# Shaping a nanobody against the gyrase inhibitor ParE

ParE is a bacterial toxin that inhibits DNA gyrase, and the version targeted here comes from Alphaproteobacteria. The site is mostly helical, with a short stretch of strand alongside, and mixes hydrophobic side chains with arginines and acidic residues.

Target sequence: MRAELTDLAERDIRHILRSTIKLFGPKQVRAYAAVIERGIAMVAEEPERPVSAACDELVPGVRRLNLEHAAKRRGGASHCLYYIRGRLKDGSEGIIVVRVLHERMEPRHRLVRRL

Starting nanobody (VHH): EVQLVESGGGVVQPGGSLRLSCAASGFFIIMYSMSWVRQAPGKGPEWVSSIRAFTGTKLYADSVKGRFTISRDNSKNTLYLQMNSLRPEDTALYYCAKEATRDDPGGYSSQGTLVTVSS

Folding the sequences together gives this model.
Amino acid sequence: MRAELTDLAERDIRHILRSTIKLFGPKQVRAYAAVIERGIAMVAEEPERPVSAACDELVPGVRRLNLEHAAKRRGGASHCLYYIRGRLKDGSEGIIVVRVLHERMEPRHRLVRRL
Amino acid sequence: EVQLVESGGGVVQPGGSLRLSCAASGFFIIMYSMSWVRQAPGKGPEWVSSIRAFTGTKLYADSVKGRFTISRDNSKNTLYLQMNSLRPEDTALYYCAKEATRDDPGGYSSQGTLVTVSS
Repeated sequence: MRAELTDLAERDIRHILRSTIKLFGPKQVRAYAAVIERGIAMVAEEPERPVSAACDELVPGVRRLNLEHAAKRRGGASHCLYYIRGRLKDGSEGIIVVRVLHERMEPRHRLVRRL
Repeated sequence: EVQLVESGGGVVQPGGSLRLSCAASGFFIIMYSMSWVRQAPGKGPEWVSSIRAFTGTKLYADSVKGRFTISRDNSKNTLYLQMNSLRPEDTALYYCAKEATRDDPGGYSSQGTLVTVSS
């Protein structure tokens, strides 16, 4: 299955990576970008994988994957992908990443407000 | 400062191949949708191909599908266009572009490299 990002999800990732540059430098940005890319591939390959969680109590059909499962070591990431099944721009069914949020952020407000 | 520097243009016979490169500095290419655009003499710009931020989804104009391949090397911060089975109508100035976004409104284009396909 293929994955797409919403504009908000792309913006979330750019914000995360700009903060990473500022705090840790460009080498760490490339490493964390690879973790994010791997996490997106993981949810596209197996959307309901055991390490992902349904978040139906927040928004029906939304799932969450903590990017620590895409990192090479425990604690190697602190953000979650929030994603749904949906129709991609080419008309095929796929995975849509709707937000990428820090694991400590309360997701309800950010997921419900799509604007 | 943002710079995009392309290379790999030249003269080639019909049926030949070229590989264009676009080295980026001042930003990370993985963060943005990147495109190749061409402009033939006396014509307006024509979008050729794009690669999406993060996912790396590749898109092609119908005129080049199956002959051209866009790619990127994030470790070298470089965008590529592999052009195979070249035709005279592919003759154009080719340049790469960074897409502007809402949170980063700066769009940028390279100067361009000439590709000439002729006998």

All structures and effects on binding described here are computed estimates, and none has been tested by experiment. Numbering is sequential along each chain and follows no antibody scheme.

On the target, one helical stretch presents Asp7, Glu10, Arg11, Ile13, Arg14, Leu17, Arg18 and Ile21. Another presents Val29, Arg30, Ala33, Glu37 and Ile40, and the strand adds Ala3 and Leu5. Each design makes replacements in the parent, meaning the best nanobody so far, and is compared with it.

## The aromatic contact and the arginine patch

The first design puts tyrosine in place of Phe54, whose ring lies against target Leu5, Glu10, Ile13 and Arg14. Predicted affinity falls sharply, and no reliable bound arrangement emerges. Tyrosine adds only a hydroxyl, which may lack room or a hydrogen-bond partner in this partly hydrophobic spot.

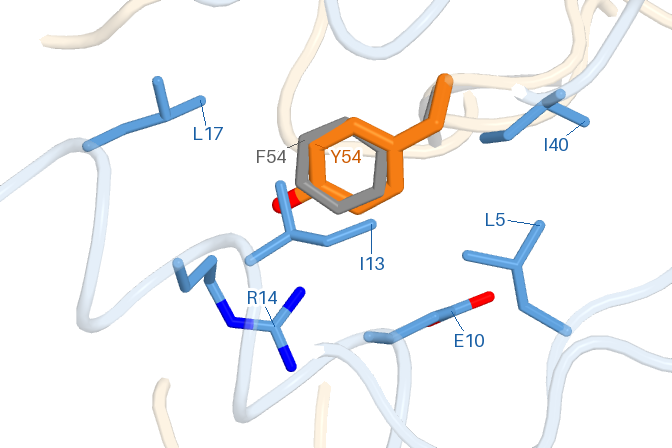
Tyrosine (orange, new) in place of Phe54 (gray, old), with target Leu5, Glu10, Ile13, Arg14, Leu17 and Ile40 in blue. Each close-up shows one of several predicted models, with close polar atoms joined by dashes; the text goes by what most predictions agree on, which may be fewer bonds.

The next design has serine in place of Asp103, which rests against target Arg11 and forms salt bridges with Arg14 and Arg18. The predicted loss is large, and the nanobody cannot be placed with confidence. A short, neutral side chain probably cannot hold these arginines as a carboxylate does.

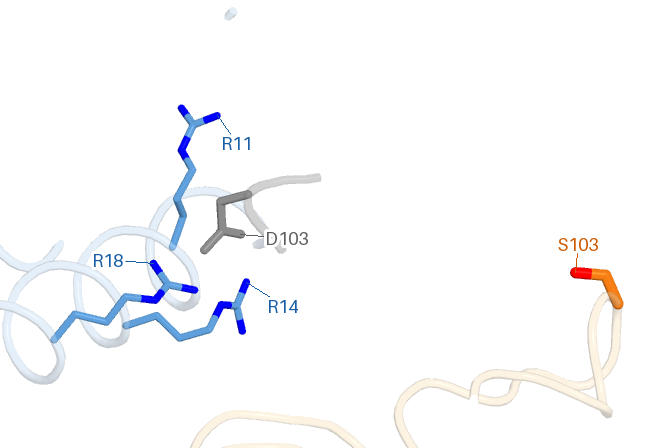
Serine in place of Asp103, overlaid on the parent's pose beside target Arg11, Arg14 and Arg18.

Asparagine in place of Asp103 alters the same salt-bridging residue while nearly preserving its shape. The calculation strongly disfavors it, again leaving the binding geometry uncertain. Since the amide is close in size to the carboxylate, negative charge is likely what this position needs.

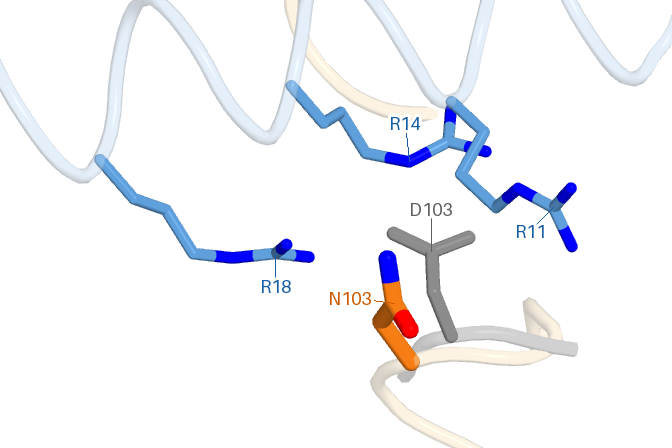
Asparagine in place of Asp103, overlaid on the parent's pose beside target Arg11, Arg14 and Arg18.

## The first and third binding loops

One design combines valine in place of Phe28 with glycine in place of Asp104. The phenylalanine contacts target Ile21, Pro26 and Val29, while the aspartate only grazes target Arg18. The pair is predicted to weaken binding. Val28 reaches only target Val29, and Gly104 has no lasting partner. Some contacts appear elsewhere, but binder Tyr32 and Thr101 lose their packing against target Arg14. Either replacement could be responsible.

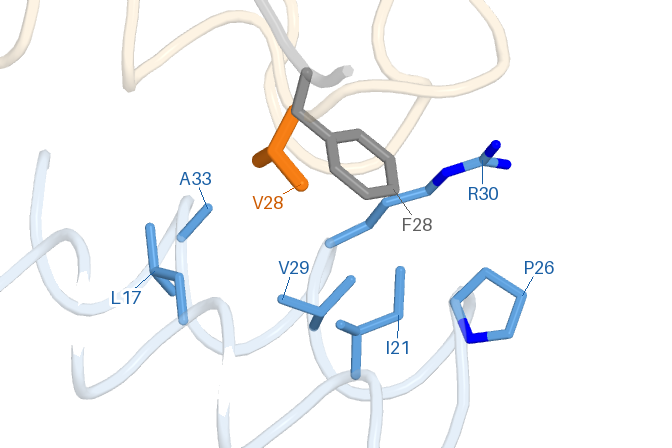
Valine in place of Phe28, near target Ile21, Pro26 and Val29.

Another has leucine in place of Phe28, at the same hydrophobic patch, and serine in place of Arg102, whose positive charge sits near target Arg11. Predicted affinity rises, and this design becomes the parent with both replacements. Leu28 touches only target Val29, while Ser102 hydrogen-bonds to target Asp7. Exchanging repulsion for a hydrogen bond is a plausible reason, though this comparison alone cannot divide the credit.

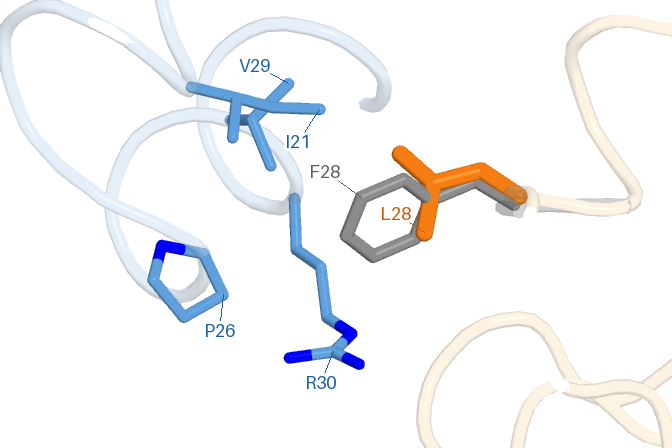
Leucine in place of Phe28, near target Ile21, Pro26, Val29 and Arg30.

Arginine in place of Ser102, the partner of target Asp7, restores the original residue while keeping Leu28. The result is a large predicted loss. Arg102 finds no stable contact, and the salt bridge from binder Arg52 to target Glu10 disappears, as do the contacts of binder Tyr32 with target Arg14 and Arg18. This points to serine as an important part of the preceding gain.

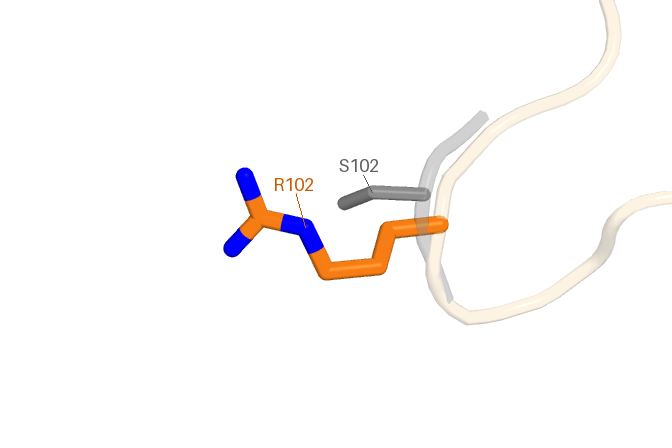
Arginine in place of Ser102, with the parent overlaid on the new pose and no target residue near enough to draw.

The next design places aspartate at Met31 and glutamine at Asp103. Met31 lies against target Arg14 and Leu17 and makes a backbone hydrogen bond to Arg14, while Asp103 pairs with target Arg14 and Arg18. Predicted affinity falls steeply, with no dependable model of the complex. Losing the charge at 103 could suffice to explain this, and a new acid at 31 does not compensate.

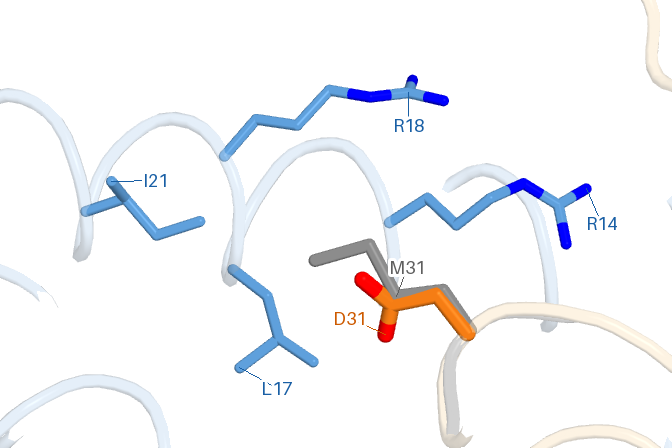
Aspartate in place of Met31, overlaid on the parent's pose beside target Arg14, Leu17, Arg18 and Ile21.

Asparagine in place of Thr101 changes another residue that leans on target Arg14. It is disfavored by the calculation. Asn101 hardly reaches that arginine, and binder Tyr32 stops packing against it, although binder Asp103 starts to. Threonine's compact, branched shape may fit better around the arginine's long side chain.

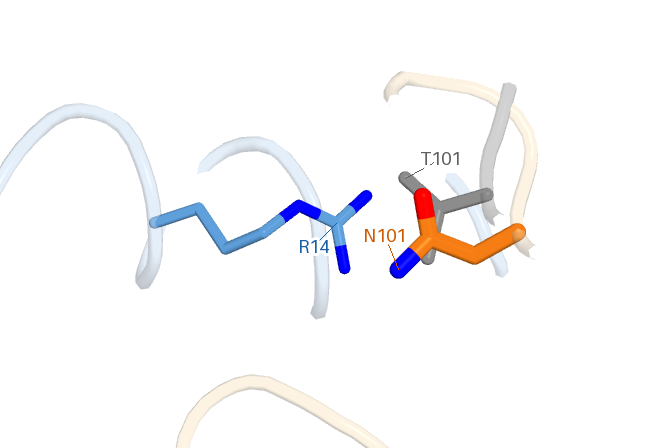
Asparagine in place of Thr101, beside target Arg14.

Tyrosine in place of Ser102 exchanges the small hydrogen-bond partner of target Asp7 for a ring that also bears a hydroxyl. Binding is predicted to weaken. Tyr102 makes no persistent contact, probably because its hydroxyl sits too far from the backbone to take over serine's role.

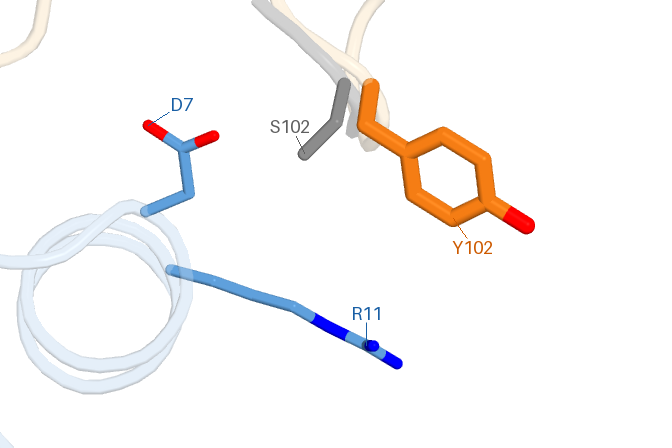
Tyrosine in place of Ser102, near target Asp7 and Arg11.

Asparagine in place of Asp104 changes a residue that only brushes target Arg18. Predicted affinity falls. Asn104 brushes it in the same way, so the contacts do not explain the result. The aspartate may attract the nearby arginines without needing close contact.

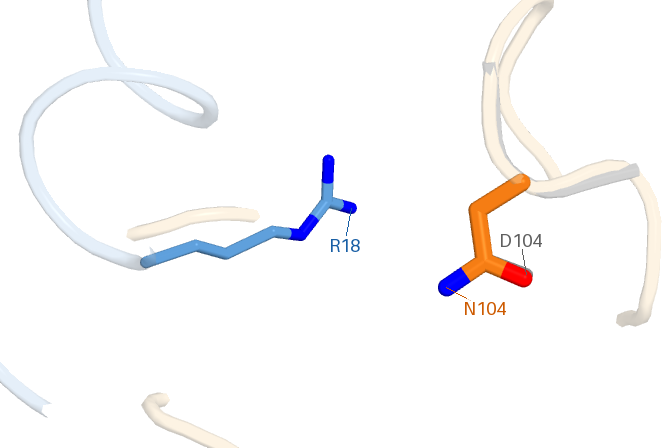
Asparagine in place of Asp104, beside target Arg18.

## The strand edge and the charged rim

Valine in place of Phe54 comes together with glutamine in place of Ser102. The ring spans target Leu5, Glu10, Ile13 and Arg14, and the serine bonds to target Asp7. This design is strongly disfavored by the calculation. Val54 retains only target Leu5 and Ile13, and Gln102 has no regular partner. Reduced packing and the missing hydrogen bond may both contribute.

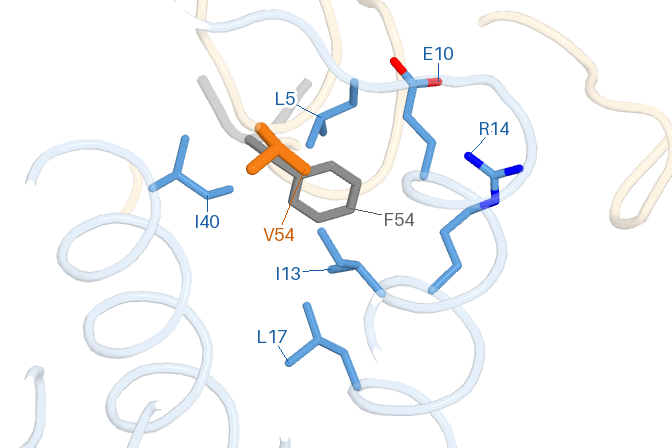
Valine in place of Phe54, among target Leu5, Glu10, Ile13 and Arg14.

Lysine in place of Ser102 offers a positive charge where serine bonds to target Asp7. It is predicted to weaken binding greatly. Lys102 settles on no target residue, and binder Arg52 loses its salt bridge to target Glu10. As with arginine, length and repulsion from target Arg11 probably outweigh any attraction to the aspartate.

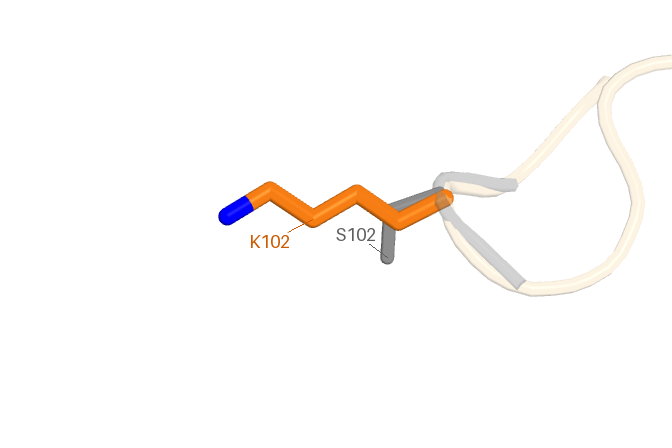
Lysine in place of Ser102, with the parent overlaid on the new pose and no target residue near enough to draw.

Valine in place of Thr57 is paired with asparagine in place of Asp104. Both old residues are peripheral, the threonine skimming target Arg2 and Ala3 and the aspartate target Arg18. The outcome is a predicted loss, with these light contacts unchanged. Asn104 alone already gives a loss, so the valine's effect is unresolved.

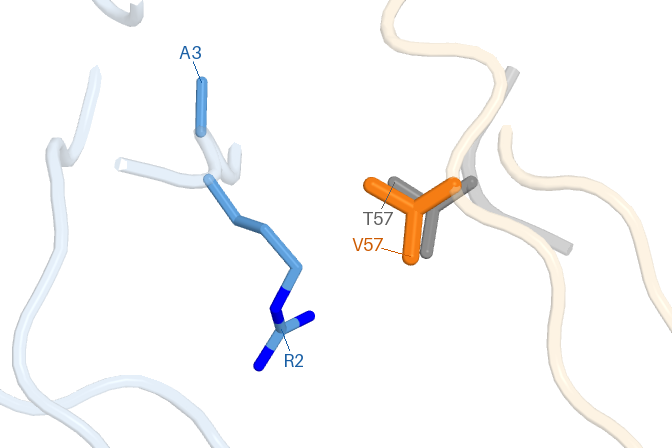
Valine in place of Thr57, near target Arg2 and Ala3.

Glutamine in place of Asp104 puts a longer, neutral side chain where aspartate just reaches target Arg18. The calculation disfavors it, even though Gln104 forms a hydrogen bond to that arginine. Both amides therefore suggest that negative charge is worth more here than a neutral contact.

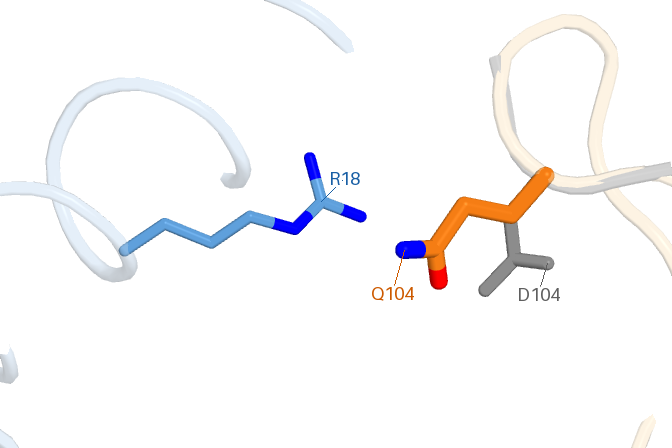
Glutamine in place of Asp104, beside target Arg18.

## The first loop and the helical face

A further design has proline in place of Leu28, which touches target Val29, and asparagine in place of Asp103, which bridges target Arg14 and Arg18. The predicted loss is large, and no convincing bound pose is found. Asn103 has a similar effect by itself in the starting nanobody, so this says little about proline.

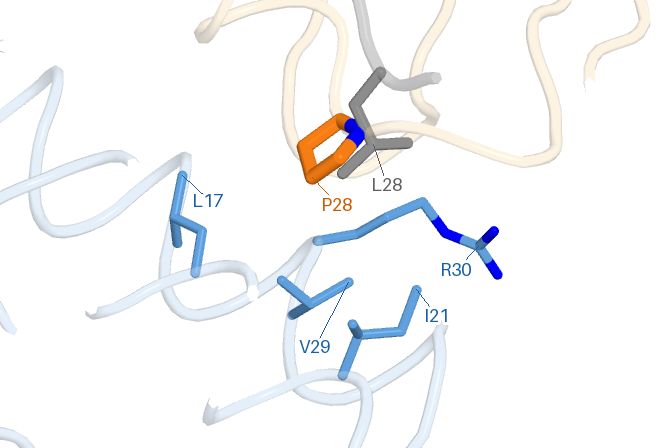
Proline in place of Leu28, overlaid on the parent's pose beside target Leu17, Ile21, Val29 and Arg30.

Leucine in place of Ile30, which rests on target Ala33, moves a side-chain branch without changing size. Predicted affinity rises greatly, and this design becomes the parent. Leu30 and binder Asn74 now lie against target Arg30, binder Met31 reaches target Arg18, and binder Phe54 reaches target Leu17. Binder Leu28 leaves target Val29 and sits against Ile21, while binder Arg72 loses a salt bridge to target Glu37. The altered branching seems to let the nanobody settle into a better overall fit.

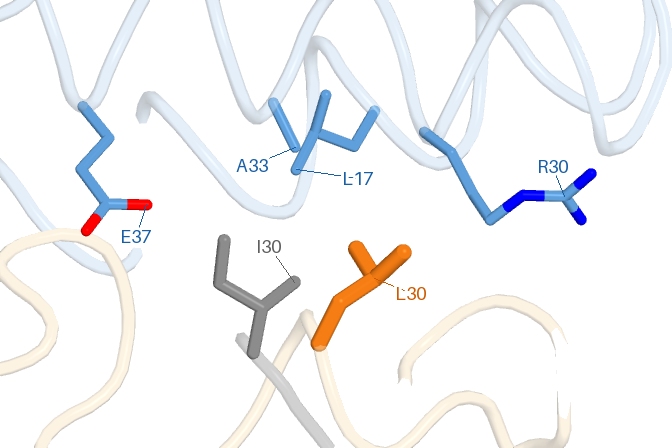
Leucine in place of Ile30, near target Leu17, Arg30, Ala33 and Glu37.

Proline in place of Leu28, now beside target Ile21, is combined with valine in place of Thr55, which contacts target Leu5. Predicted affinity drops sharply. Val55 adds target Ile40 and binder Asp104 gains a salt bridge to target Arg18, but Pro28 scarcely meets target Ile21. Binder Leu30 and Asn74 leave target Arg30, and binder Met31 leaves target Arg18. Proline may distort the first loop, though its effect cannot be separated from the valine's.

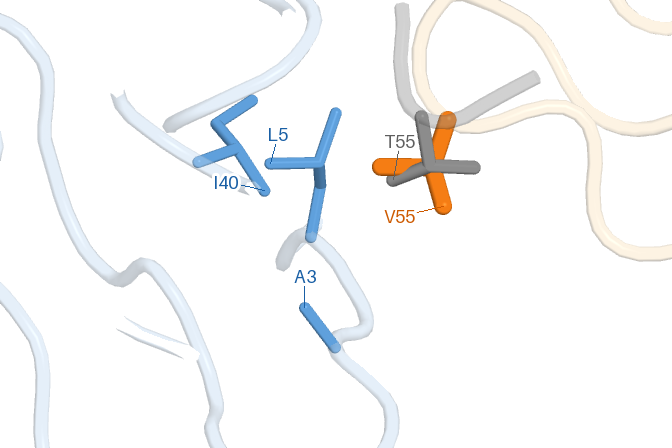
Valine in place of Thr55, near target Ala3, Leu5 and Ile40.

Valine in place of Met31 changes a side chain that stretches across target Arg14, Leu17 and Arg18. Binding is predicted to weaken substantially. Val31 keeps the backbone hydrogen bond and packing with target Arg14 but reaches neither of the others. Binder Phe54 also loses target Arg14 and Leu17, and binder Leu30 shifts off target Arg30. Methionine's length and flexibility probably help seat its neighbors.

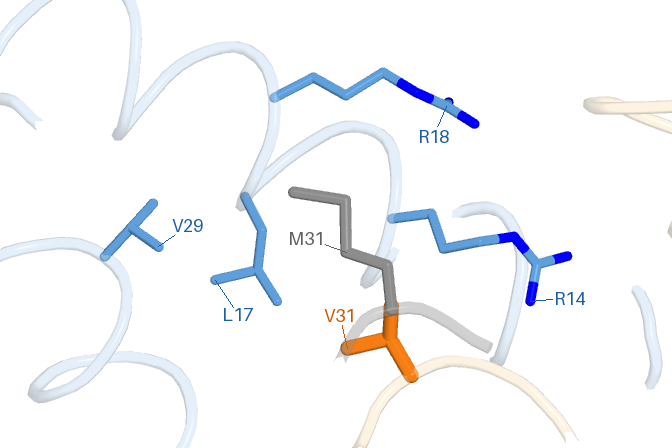
Valine in place of Met31, near target Arg14, Leu17, Arg18 and Val29.

Tyrosine in place of Leu28 brings an aromatic ring to the contact with target Ile21. Predicted affinity is essentially unchanged, and the parent is retained. Tyr28 keeps that contact, while binder Leu30 gains target Val29 and binder Met31 gains target Ile21. The position appears to have room for a ring without benefiting from one.

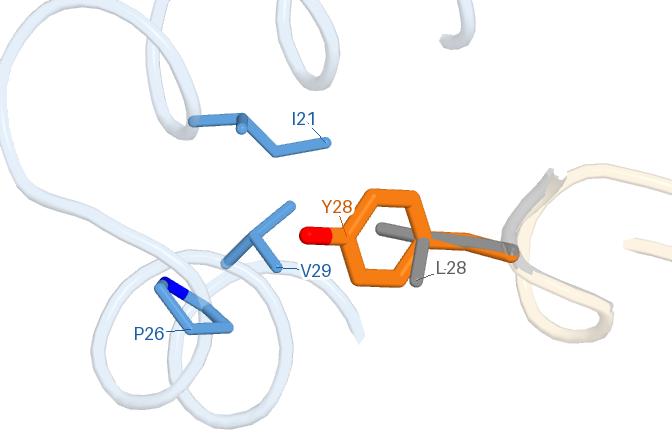
Tyrosine in place of Leu28, near target Ile21, Pro26 and Val29.

## The interface as a whole

The best design carries leucine in place of Phe28, leucine in place of Ile30 and serine in place of Arg102. The calculation strongly favors it over the starting nanobody and models its interface with confidence.

Final sequence: EVQLVESGGGVVQPGGSLRLSCAASGFLILMYSMSWVRQAPGKGPEWVSSIRAFTGTKLYADSVKGRFTISRDNSKNTLYLQMNSLRPEDTALYYCAKEATSDDPGGYSSQGTLVTVSS

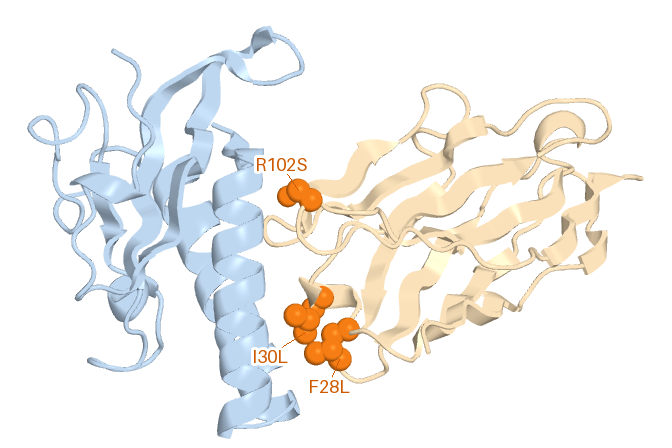
The final complex, with ParE in pale blue, the nanobody in pale orange and the side chains that differ from the start as orange spheres.

The predictions favor a binder built around target Arg14 and Arg18. Binder Asp103 supplies salt bridges to both, Met31 and Tyr32 contact both, and Thr101 flanks target Arg14. An aspartate at binder position 104 is preferred to either amide, despite its light contact. Position 102 favors a small, neutral hydrogen-bonding residue, with serine reaching target Asp7 and Arg11 in the final model.

For the binder's hydrophobic positions, the predictions favor particular shapes: phenylalanine at 54 against target Leu5, Ile13 and Leu17, a long methionine at 31, and leucine at 30 against target Arg30. Position 28 accepts leucine or tyrosine. The changes to avoid, by these calculations, are neutralizing 103 or 104, putting a long or positive side chain at 102, using asparagine at 101, adding a hydroxyl to the ring at 54, and shortening 31 to valine.